Side-chain changes in a minibinder against a Bacteroidota C40 family peptidase

The binder covers a surface of a C40 family peptidase from a Bacteroidota bacterium that consists mostly of loops, with short stretches of strand and helix. Tyrosines, small hydroxyl-bearing side chains and a few charges line this patch. All structures and shifts in binding described here are computed from predicted interfaces, and none is measured.

Target sequence: MKLSRFTYILFLLIVFGCGTKHQATGGSSSKNNIEDKYSHLLGVNKENISDRKLYAFIDDWYGTPYQYGGKTKKGIDCSGFTILLYKEVFGKELCGTSSSLYNQCKKISKEELKEGDLVFFKIESKDISHIGIYLQNNKFVHASTKAGIIVNDLNEVYYKKYFAGGGRMK

Starting design, an 81-residue minibinder: SEEERDRILDELEPIHFRLVGRFESLQARFERRQARAAAGEGPSLEELIEDQRILDRLDVQIIRTDRAIRAVNAAYEAAQQ

The two are predicted to dock like this:
Amino acid sequence: MKLSRFTYILFLLIVFGCGTKHQATGGSSSKNNIEDKYSHLLGVNKENISDRKLYAFIDDWYGTPYQYGGKTKKGIDCSGFTILLYKEVFGKELCGTSSSLYNQCKKISKEELKEGDLVFFKIESKDISHIGIYLQNNKFVHASTKAGIIVNDLNEVYYKKYFAGGGRMK
Amino acid sequence: SEEERDRILDELEPIHFRLVGRFESLQARFERRQARAAAGEGPSLEELIEDQRILDRLDVQIIRTDRAIRAVNAAYEAAQQ
Repeated sequence: MKLSRFTYILFLLIVFGCGTKHQATGGSSSKNNIEDKYSHLLGVNKENISDRKLYAFIDDWYGTPYQYGGKTKKGIDCSGFTILLYKEVFGKELCGTSSSLYNQCKKISKEELKEGDLVFFKIESKDISHIGIYLQNNKFVHASTKAGIIVNDLNEVYYKKYFAGGGRMK
Repeated sequence: SEEERDRILDELEPIHFRLVGRFESLQARFERRQARAAAGEGPSLEELIEDQRILDRLDVQIIRTDRAIRAVNAAYEAAQQ
């Protein structure tokens, strides 16, 4: 039974990839869908969606619900998503909370933000309370309470009001 | 409705993140105070116990707001079926 299940799973993947010739666009279609989606979400040309590992990771997690202290597809919070993304995409082990990550990074002005930099917010607080990952064109990805993992814009009234600074991890 | 969900979450989200920010700030302070106490420089054990009690109270409040946020989202999703 176990060998049969492993063999079936492996064979099924190969068969789907090879067995339907007019259906063998999955890889290309998947790439185009991600590039189309994120070029639209970010308001940039498709060629700017060049870090395939980053955008594939974001897309895989897109819409995952918010949960304080969460670290899984069932629920994840802002610092948890940031730590996971950095490990899986950039191969960097981060640890801590949004506040502690802010203290660990080199401070970067809003105008100097680059893809992968961190963005921090003081939402109704004197203290750092929220974090996201900058993408392009003032867009950032984060774990929102309303939509889970989603792309928002730093110029939105809410995020502009609470923006506390940018950060770059070494 | 989506408008009703958004109205409720617009009230809950700032409260949630205000508590998270306060908790994280106090936790960092608590860790520094623990290190000083371990080095024999104070604070006292009684002060550290009070620090922990405050953190525990904030954590409970944060969890309550998290549960409320998730409940509102779950109710909205159920209504869409």

The binder's first helix supplies most of the interface, running from target K146 past Y66 and I123 to S99. Its second helix meets target Q67, Y68 and T145. Each variant is made from the best design so far, initially the starting design, and compared with it. All changes are in the binder.

The first variant, L9N+R18K, alters the first helix, where L9 rests against target K146 and R18 forms a salt bridge with target E124. It ranks worse. Both new residues still touch the same partners, but the salt bridge is gone, suggesting that lysine's amine engages the carboxylate less readily than arginine's longer, broader tip.

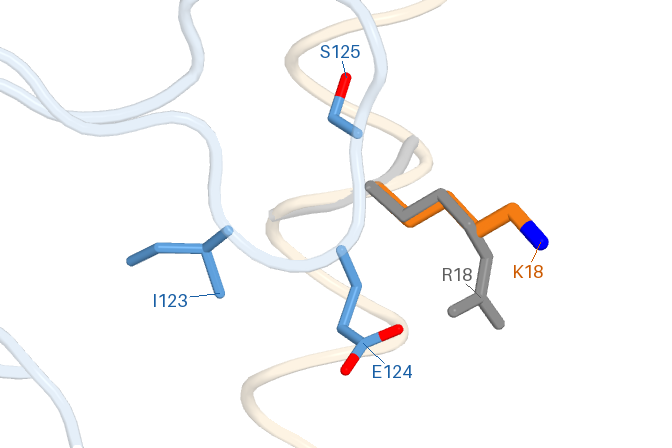
R18K near target I123, E124 and S125, with the old side chain gray, the new one orange and target residues blue. Here and below, any dashes link polar atoms that lie close in one sampled model; the text counts only contacts that most of the models share.

In R22Q+D66P+N73Y, binder R22 only grazes target S125 and D127. On the second helix, binder D66 lies against target Q67 and Y68 and hydrogen-bonds to the latter's backbone, while N73 bonds to the backbone of target T145. Predicted affinity is far lower, and no reliable pose emerges. Proline may distort the helix as well as remove a hydrogen bond, though its effect is not isolated.

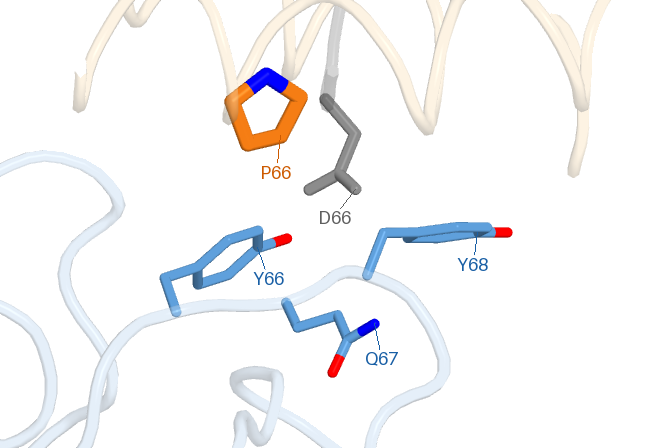
D66P beside target Y66, Q67 and Y68.

S25G+Q52L replaces a first-helix serine that hydrogen-bonds to target D127 and a second-helix glutamine with no consistent target contact. The variant ranks better, and both changes are carried forward. G25 only brushes target D127, and L52 stays off the interface, so the contacts do not explain the gain.

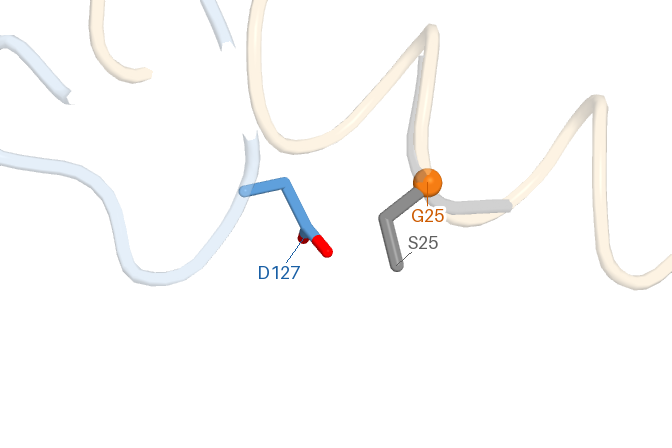
S25G near target D127, with the old binder laid onto the new pose.

A38S+D66L pairs a change away from the interface with replacement of the aspartate that bonds to the backbone of target Y68. This combination ranks lower. Binder L66 contacts target Y66 and Y68, but its side chain cannot accept a hydrogen bond, a likely cost. Elsewhere, binder E24 loses its bond to the backbone of target S99, and binder D59 its bond to target Y68.

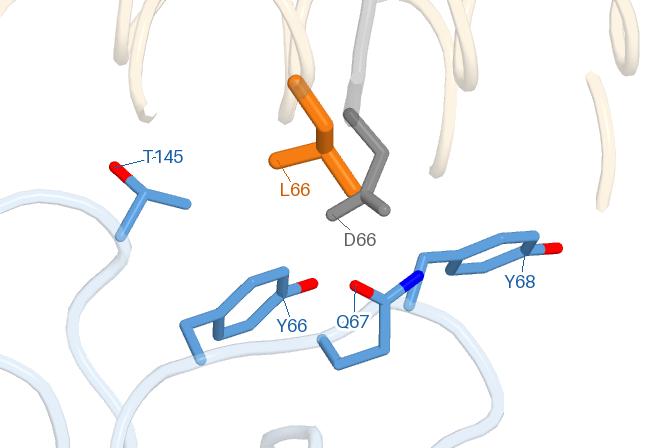
D66L among target Y66, Q67, Y68 and T145.

H16L+G21R changes two first-helix positions. Binder H16 hydrogen-bonds to target Y66 and lies against it and Y68, while binder G21 skims target S125, D127, I128 and S129. The result ranks far worse and cannot be placed with confidence. Arginine may not fit where glycine lets the helix pass close to the target, and leucine cannot make histidine's hydrogen bond; either could be responsible.

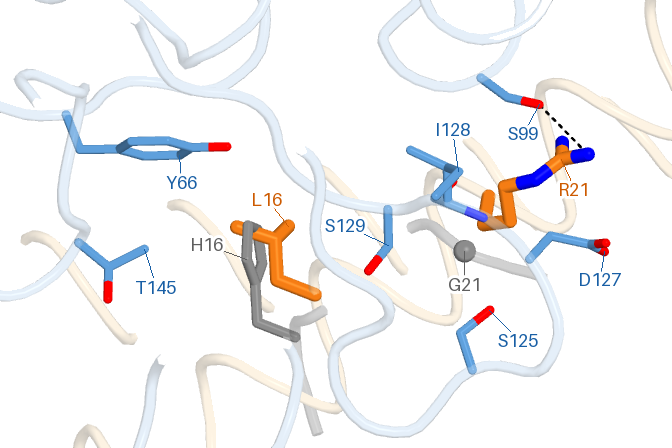
G21R and H16L with target Y66, S125, D127, I128 and S129.

None of the residues replaced in E2K+A28L+I54E has a persistent contact with the target. Predicted affinity is higher, and this becomes the best design so far. The pose shifts, and L28 on the first helix settles against target S99 and S100. Binder E24 gains a hydrogen bond to target S99, and binder Q27 reaches target F16. Leucine plausibly spans a gap that alanine leaves open, although the two charge changes may also contribute.

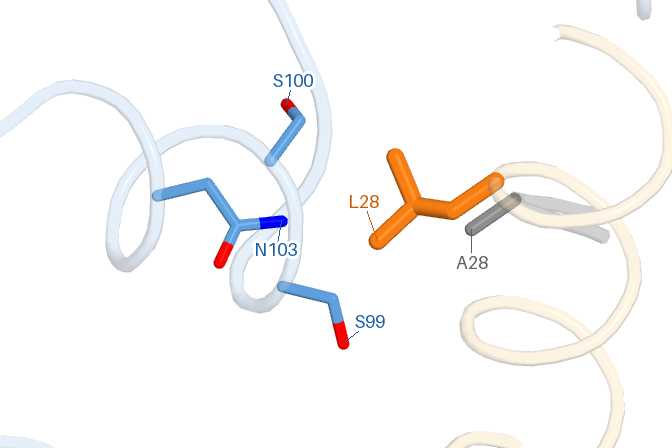
A28L beside target S99, S100 and N103.

E13D+I63R shortens a first-helix glutamate that hydrogen-bonds to target T145 and Y158, and replaces a second-helix isoleucine resting on target Y68. It ranks higher, so both changes are kept. D13 preserves those hydrogen bonds and now leans on target Y158 instead of T145. R63 only grazes target Y68, and binder Q27 leaves target F16. The shorter acid may hold the same partners with less flexibility to give up, but its share of the gain is unknown.

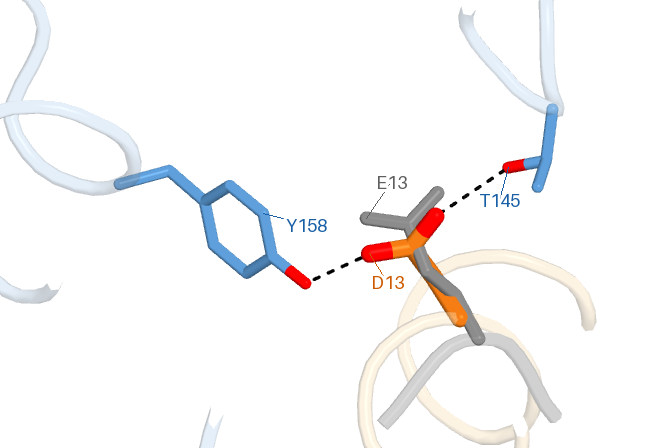
E13D with target T145 and Y158.

In R5H+F17M, binder R5 is at the edge of contact with target K146, whereas F17, on the first helix, sits among target Y66, I123, S129, H130 and T145. Predicted affinity is essentially unchanged, and the variant is not adopted. M17 keeps these neighbors except T145, so a flexible hydrophobic chain seems able to fill much of the ring's space in this combination.

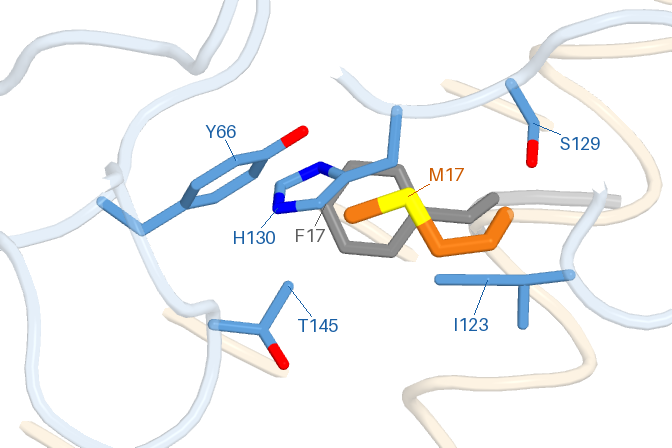
F17M among target Y66, I123, S129, H130 and T145, with the old binder laid onto the new pose.

V20I+E77A enlarges a first-helix valine touching target Y68 and S129 and removes a second-helix charge outside the interface. The variant ranks about the same, and neither change is kept. I20 touches the same residues as valine, so its extra carbon apparently adds little.

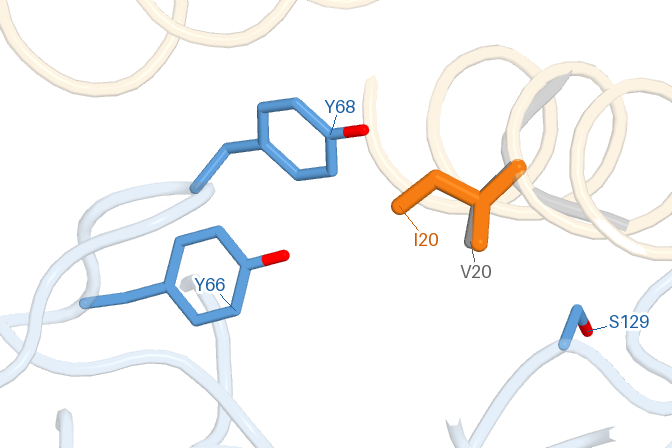
V20I near target Y66, Y68 and S129.

G21R+E24Y+D66Y introduces large side chains on both helices. Binder G21 lies close to the target loop around D127, and binder D66 bonds to the backbone of target Y68. Binder E24 rests on target T97 and hydrogen-bonds to target S99 and the backbone of S98 and S99. The variant ranks far lower, with no dependable pose. Crowding and the loss of both carboxylates are plausible causes that cannot be separated.

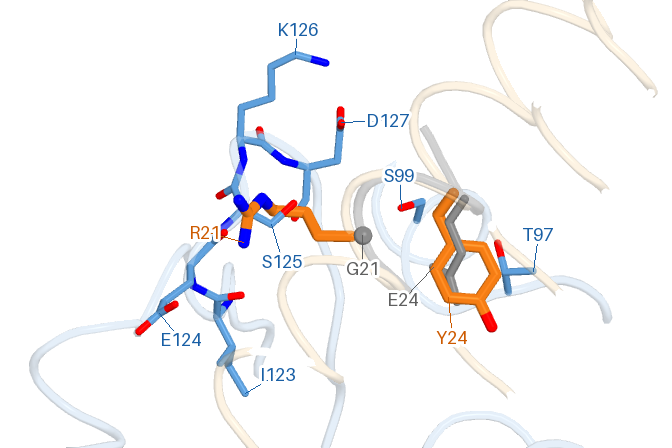
E24Y and G21R near target T97, S99, S125 and D127, with the variant laid onto the earlier design's pose.

F17M+V20I combines changes to the ring lying between target Y66 and I123 and to the neighboring valine on target Y68 and S129. Together they rank worse, although each has appeared in a neutral variant. I20 retains valine's contacts, but M17 holds only target I123. Methionine's fit therefore seems to depend on the surrounding sequence.

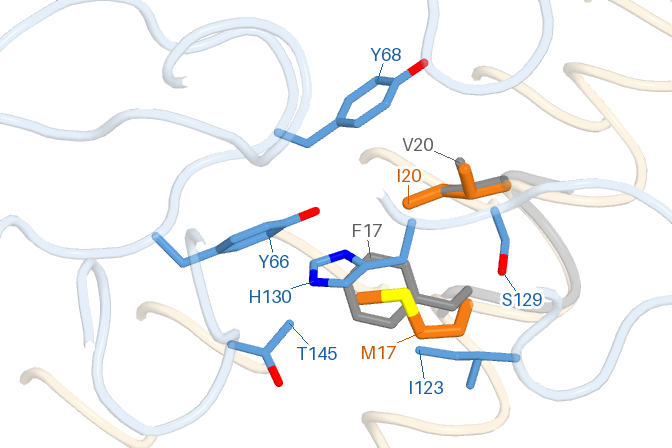
F17M and V20I with target Y66, Y68, I123, S129, H130 and T145.

D13E+H16Q restores glutamate where aspartate bonds to target T145 and Y158, and replaces the histidine engaging target Y66 and Y68. Predicted affinity is lower. E13 keeps the hydrogen bonds and adds another to the backbone of target T145, while Q16 scarcely reaches either tyrosine. Losing histidine's ring packing and hydrogen bond is the likelier cause, though the longer acid may play a part.

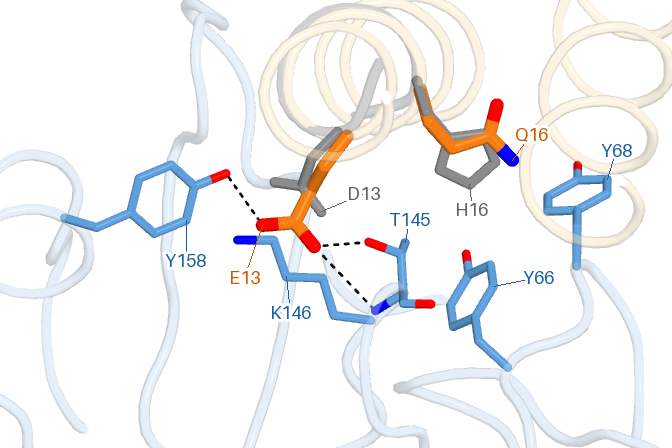
D13E and H16Q with target Y66, Y68, T145 and Y158.

F17M+T65S changes the phenylalanine surrounded by target Y66, I123, S129, H130 and T145, along with a second-helix threonine that has no lasting target contact. The pair ranks lower. M17 touches only target I123 and E124, and binder H16 and V20 both lose their packing against target Y68. The rigid ring may help to seat neighboring residues, something methionine does less consistently.

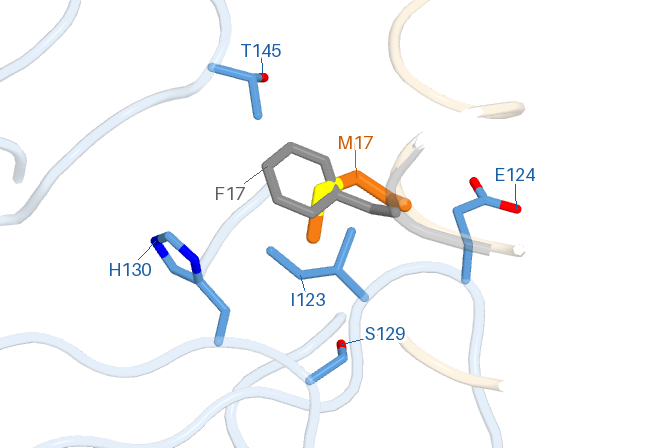
F17M near target I123, E124, S129 and H130, with the old binder laid onto the new pose.

F17L+F23N removes two first-helix rings: F17, enclosed by target Y66, I123 and their neighbors, and F23, which just brushes target Y68. This variant ranks worse. L17 contacts only target I123 and T145, and binder D13 loses its hydrogen bond to target Y158. New bonds from N23 to target Y68 and from binder E24 to target T97 apparently cannot make up for the less completely filled site.

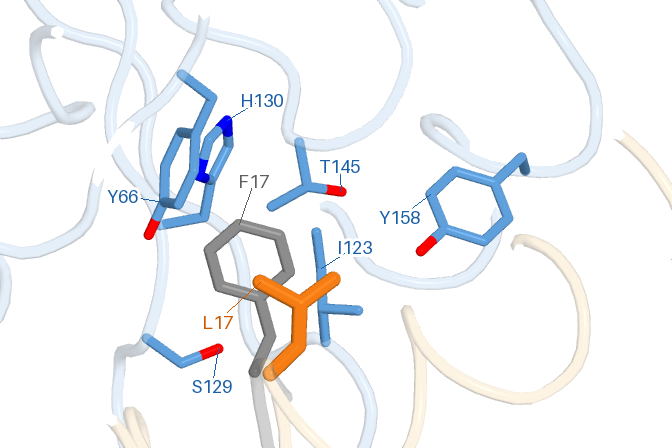
F17L among target Y66, I123, S129, H130, T145 and Y158.

F17L+E24N joins the same change at F17 to replacement of the glutamate bonded to the backbone of target S98 and S99. Its predicted affinity is lower. L17 again reaches only target I123 and T145, and the bond from binder D13 to target Y158 again disappears, as does that from binder N73 to target T145. N24 bonds to target S98 and the backbone of target I128. The recurring losses point to leucine, but removing the charge may add to the cost.

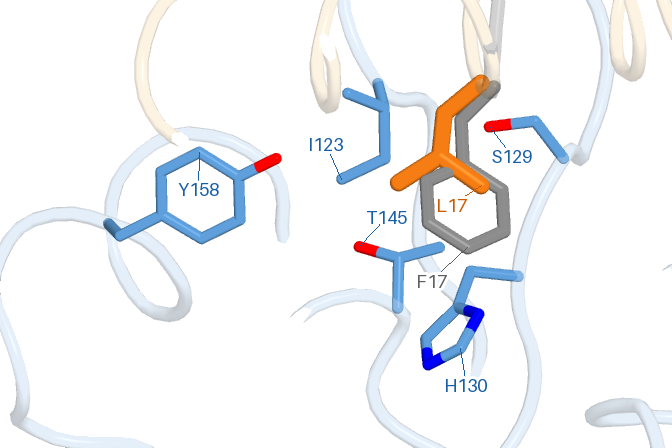
F17L near target I123, S129, H130, T145 and Y158, with the old binder laid onto the new pose.

D59N+D66L neutralizes two second-helix aspartates, of which D59 lightly touches target Y68 and D66 bonds to its backbone. The design ranks lower. The pose shifts, N59 makes no consistent contact, and binder L66 lies against target Y66 and Y68 without the hydrogen bond. Binder H16, F17 and V20 each lose a packing partner. Both variants containing D66L thus suggest that hydrophobic contact is a poor substitute for this polar anchor.

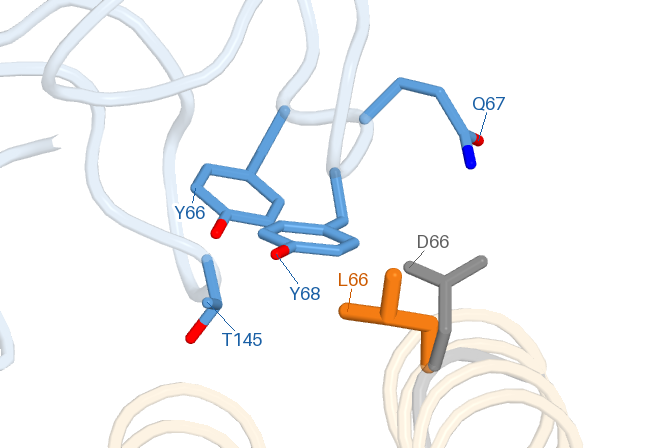
D66L with target Y66, Q67, Y68 and T145, with the old binder laid onto the new pose.

G21P+E24R changes the glycine beside the target's D127 loop and the glutamate held by target T97, S98 and S99. Predicted affinity is far lower, and the binder's placement is uncertain. Proline probably disturbs the first helix, and arginine cannot accept hydrogen bonds from backbone amides as a carboxylate does. Either change could account for the drop.

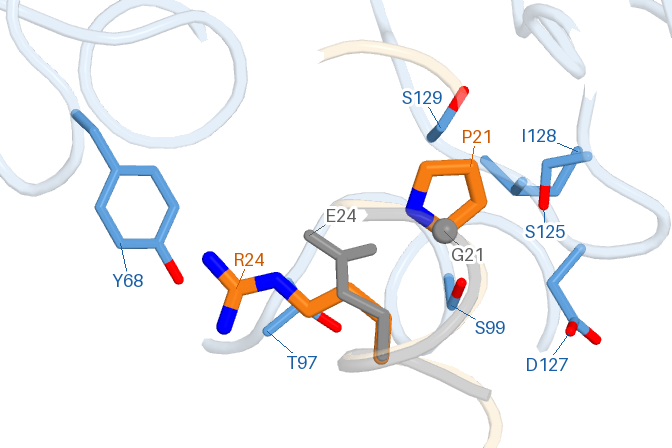
E24R and G21P near target T97, S99, D127 and I128, with the variant laid onto the earlier design's pose.

In D6K+D13N, binder D6 lies at the fringe of target K146, and binder D13 bonds to target T145 and Y158. The variant ranks far worse and yields no trustworthy pose. Removing two acids and adding a lysine may make this end of the helix less favorable beside target K146, and asparagine is generally a weaker hydrogen-bond acceptor than aspartate.

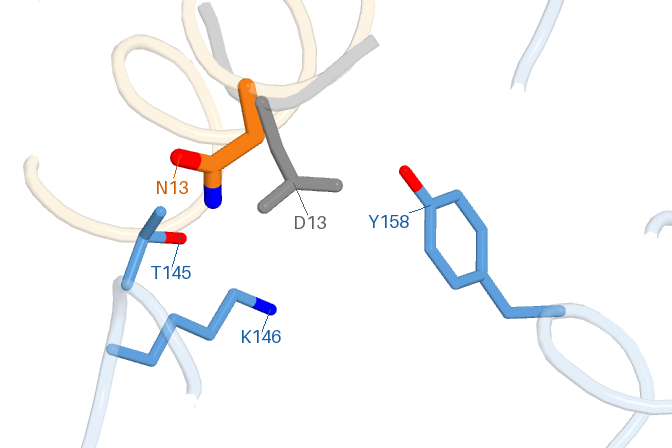
D13N near target T145, K146 and Y158, with the variant laid onto the earlier design's pose.

The best design overall carries E2K+E13D+S25G+A28L+Q52L+I54E+I63R. It ranks far better than the starting design, and its interface is predicted with confidence.

Final sequence: SKEERDRILDELDPIHFRLVGRFEGLQLRFERRQARAAAGEGPSLEELIEDLRELDRLDVQIRRTDRAIRAVNAAYEAAQQ

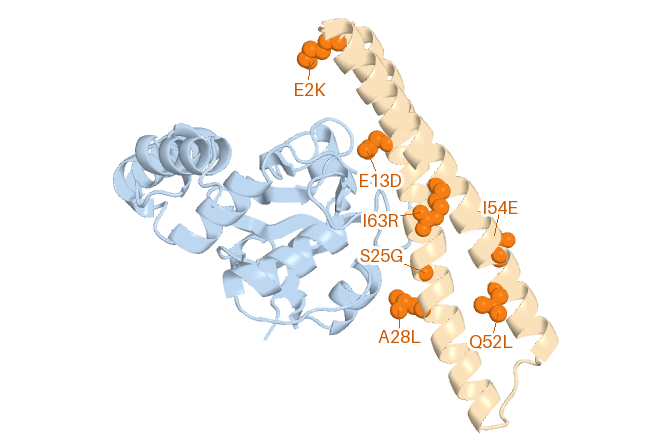
The final complex, with the target pale blue, the binder pale orange and side chains that differ from the start as orange spheres.

The predictions favor a binder with a well-filled center and polar anchors around it. At binder position 17, phenylalanine fits the site formed by target Y66, I123, S129, H130 and T145 most consistently; methionine at best matches it, and both leucine variants rank lower. Histidine at 16 and a branched hydrophobic residue at 20 cover the target's tyrosines, while leucine at 28 extends the interface to target S99 and S100.

The favored anchors are the binder's carboxylates: D13 for target T145 and Y158, E24 for the backbone of target S98 and S99, and D66 for the backbone of target Y68. Binder D10 and R18 add salt bridges to target K146 and E124, respectively, and binder I62, I69, R70 and N73 complete the second helix's contacts. Because changes are tested in groups, these preferences are inferences. The predictions disfavor proline within the contacting helices, bulk in place of binder G21, added positive charge near target K146, and neutral or basic replacements for the anchoring acids.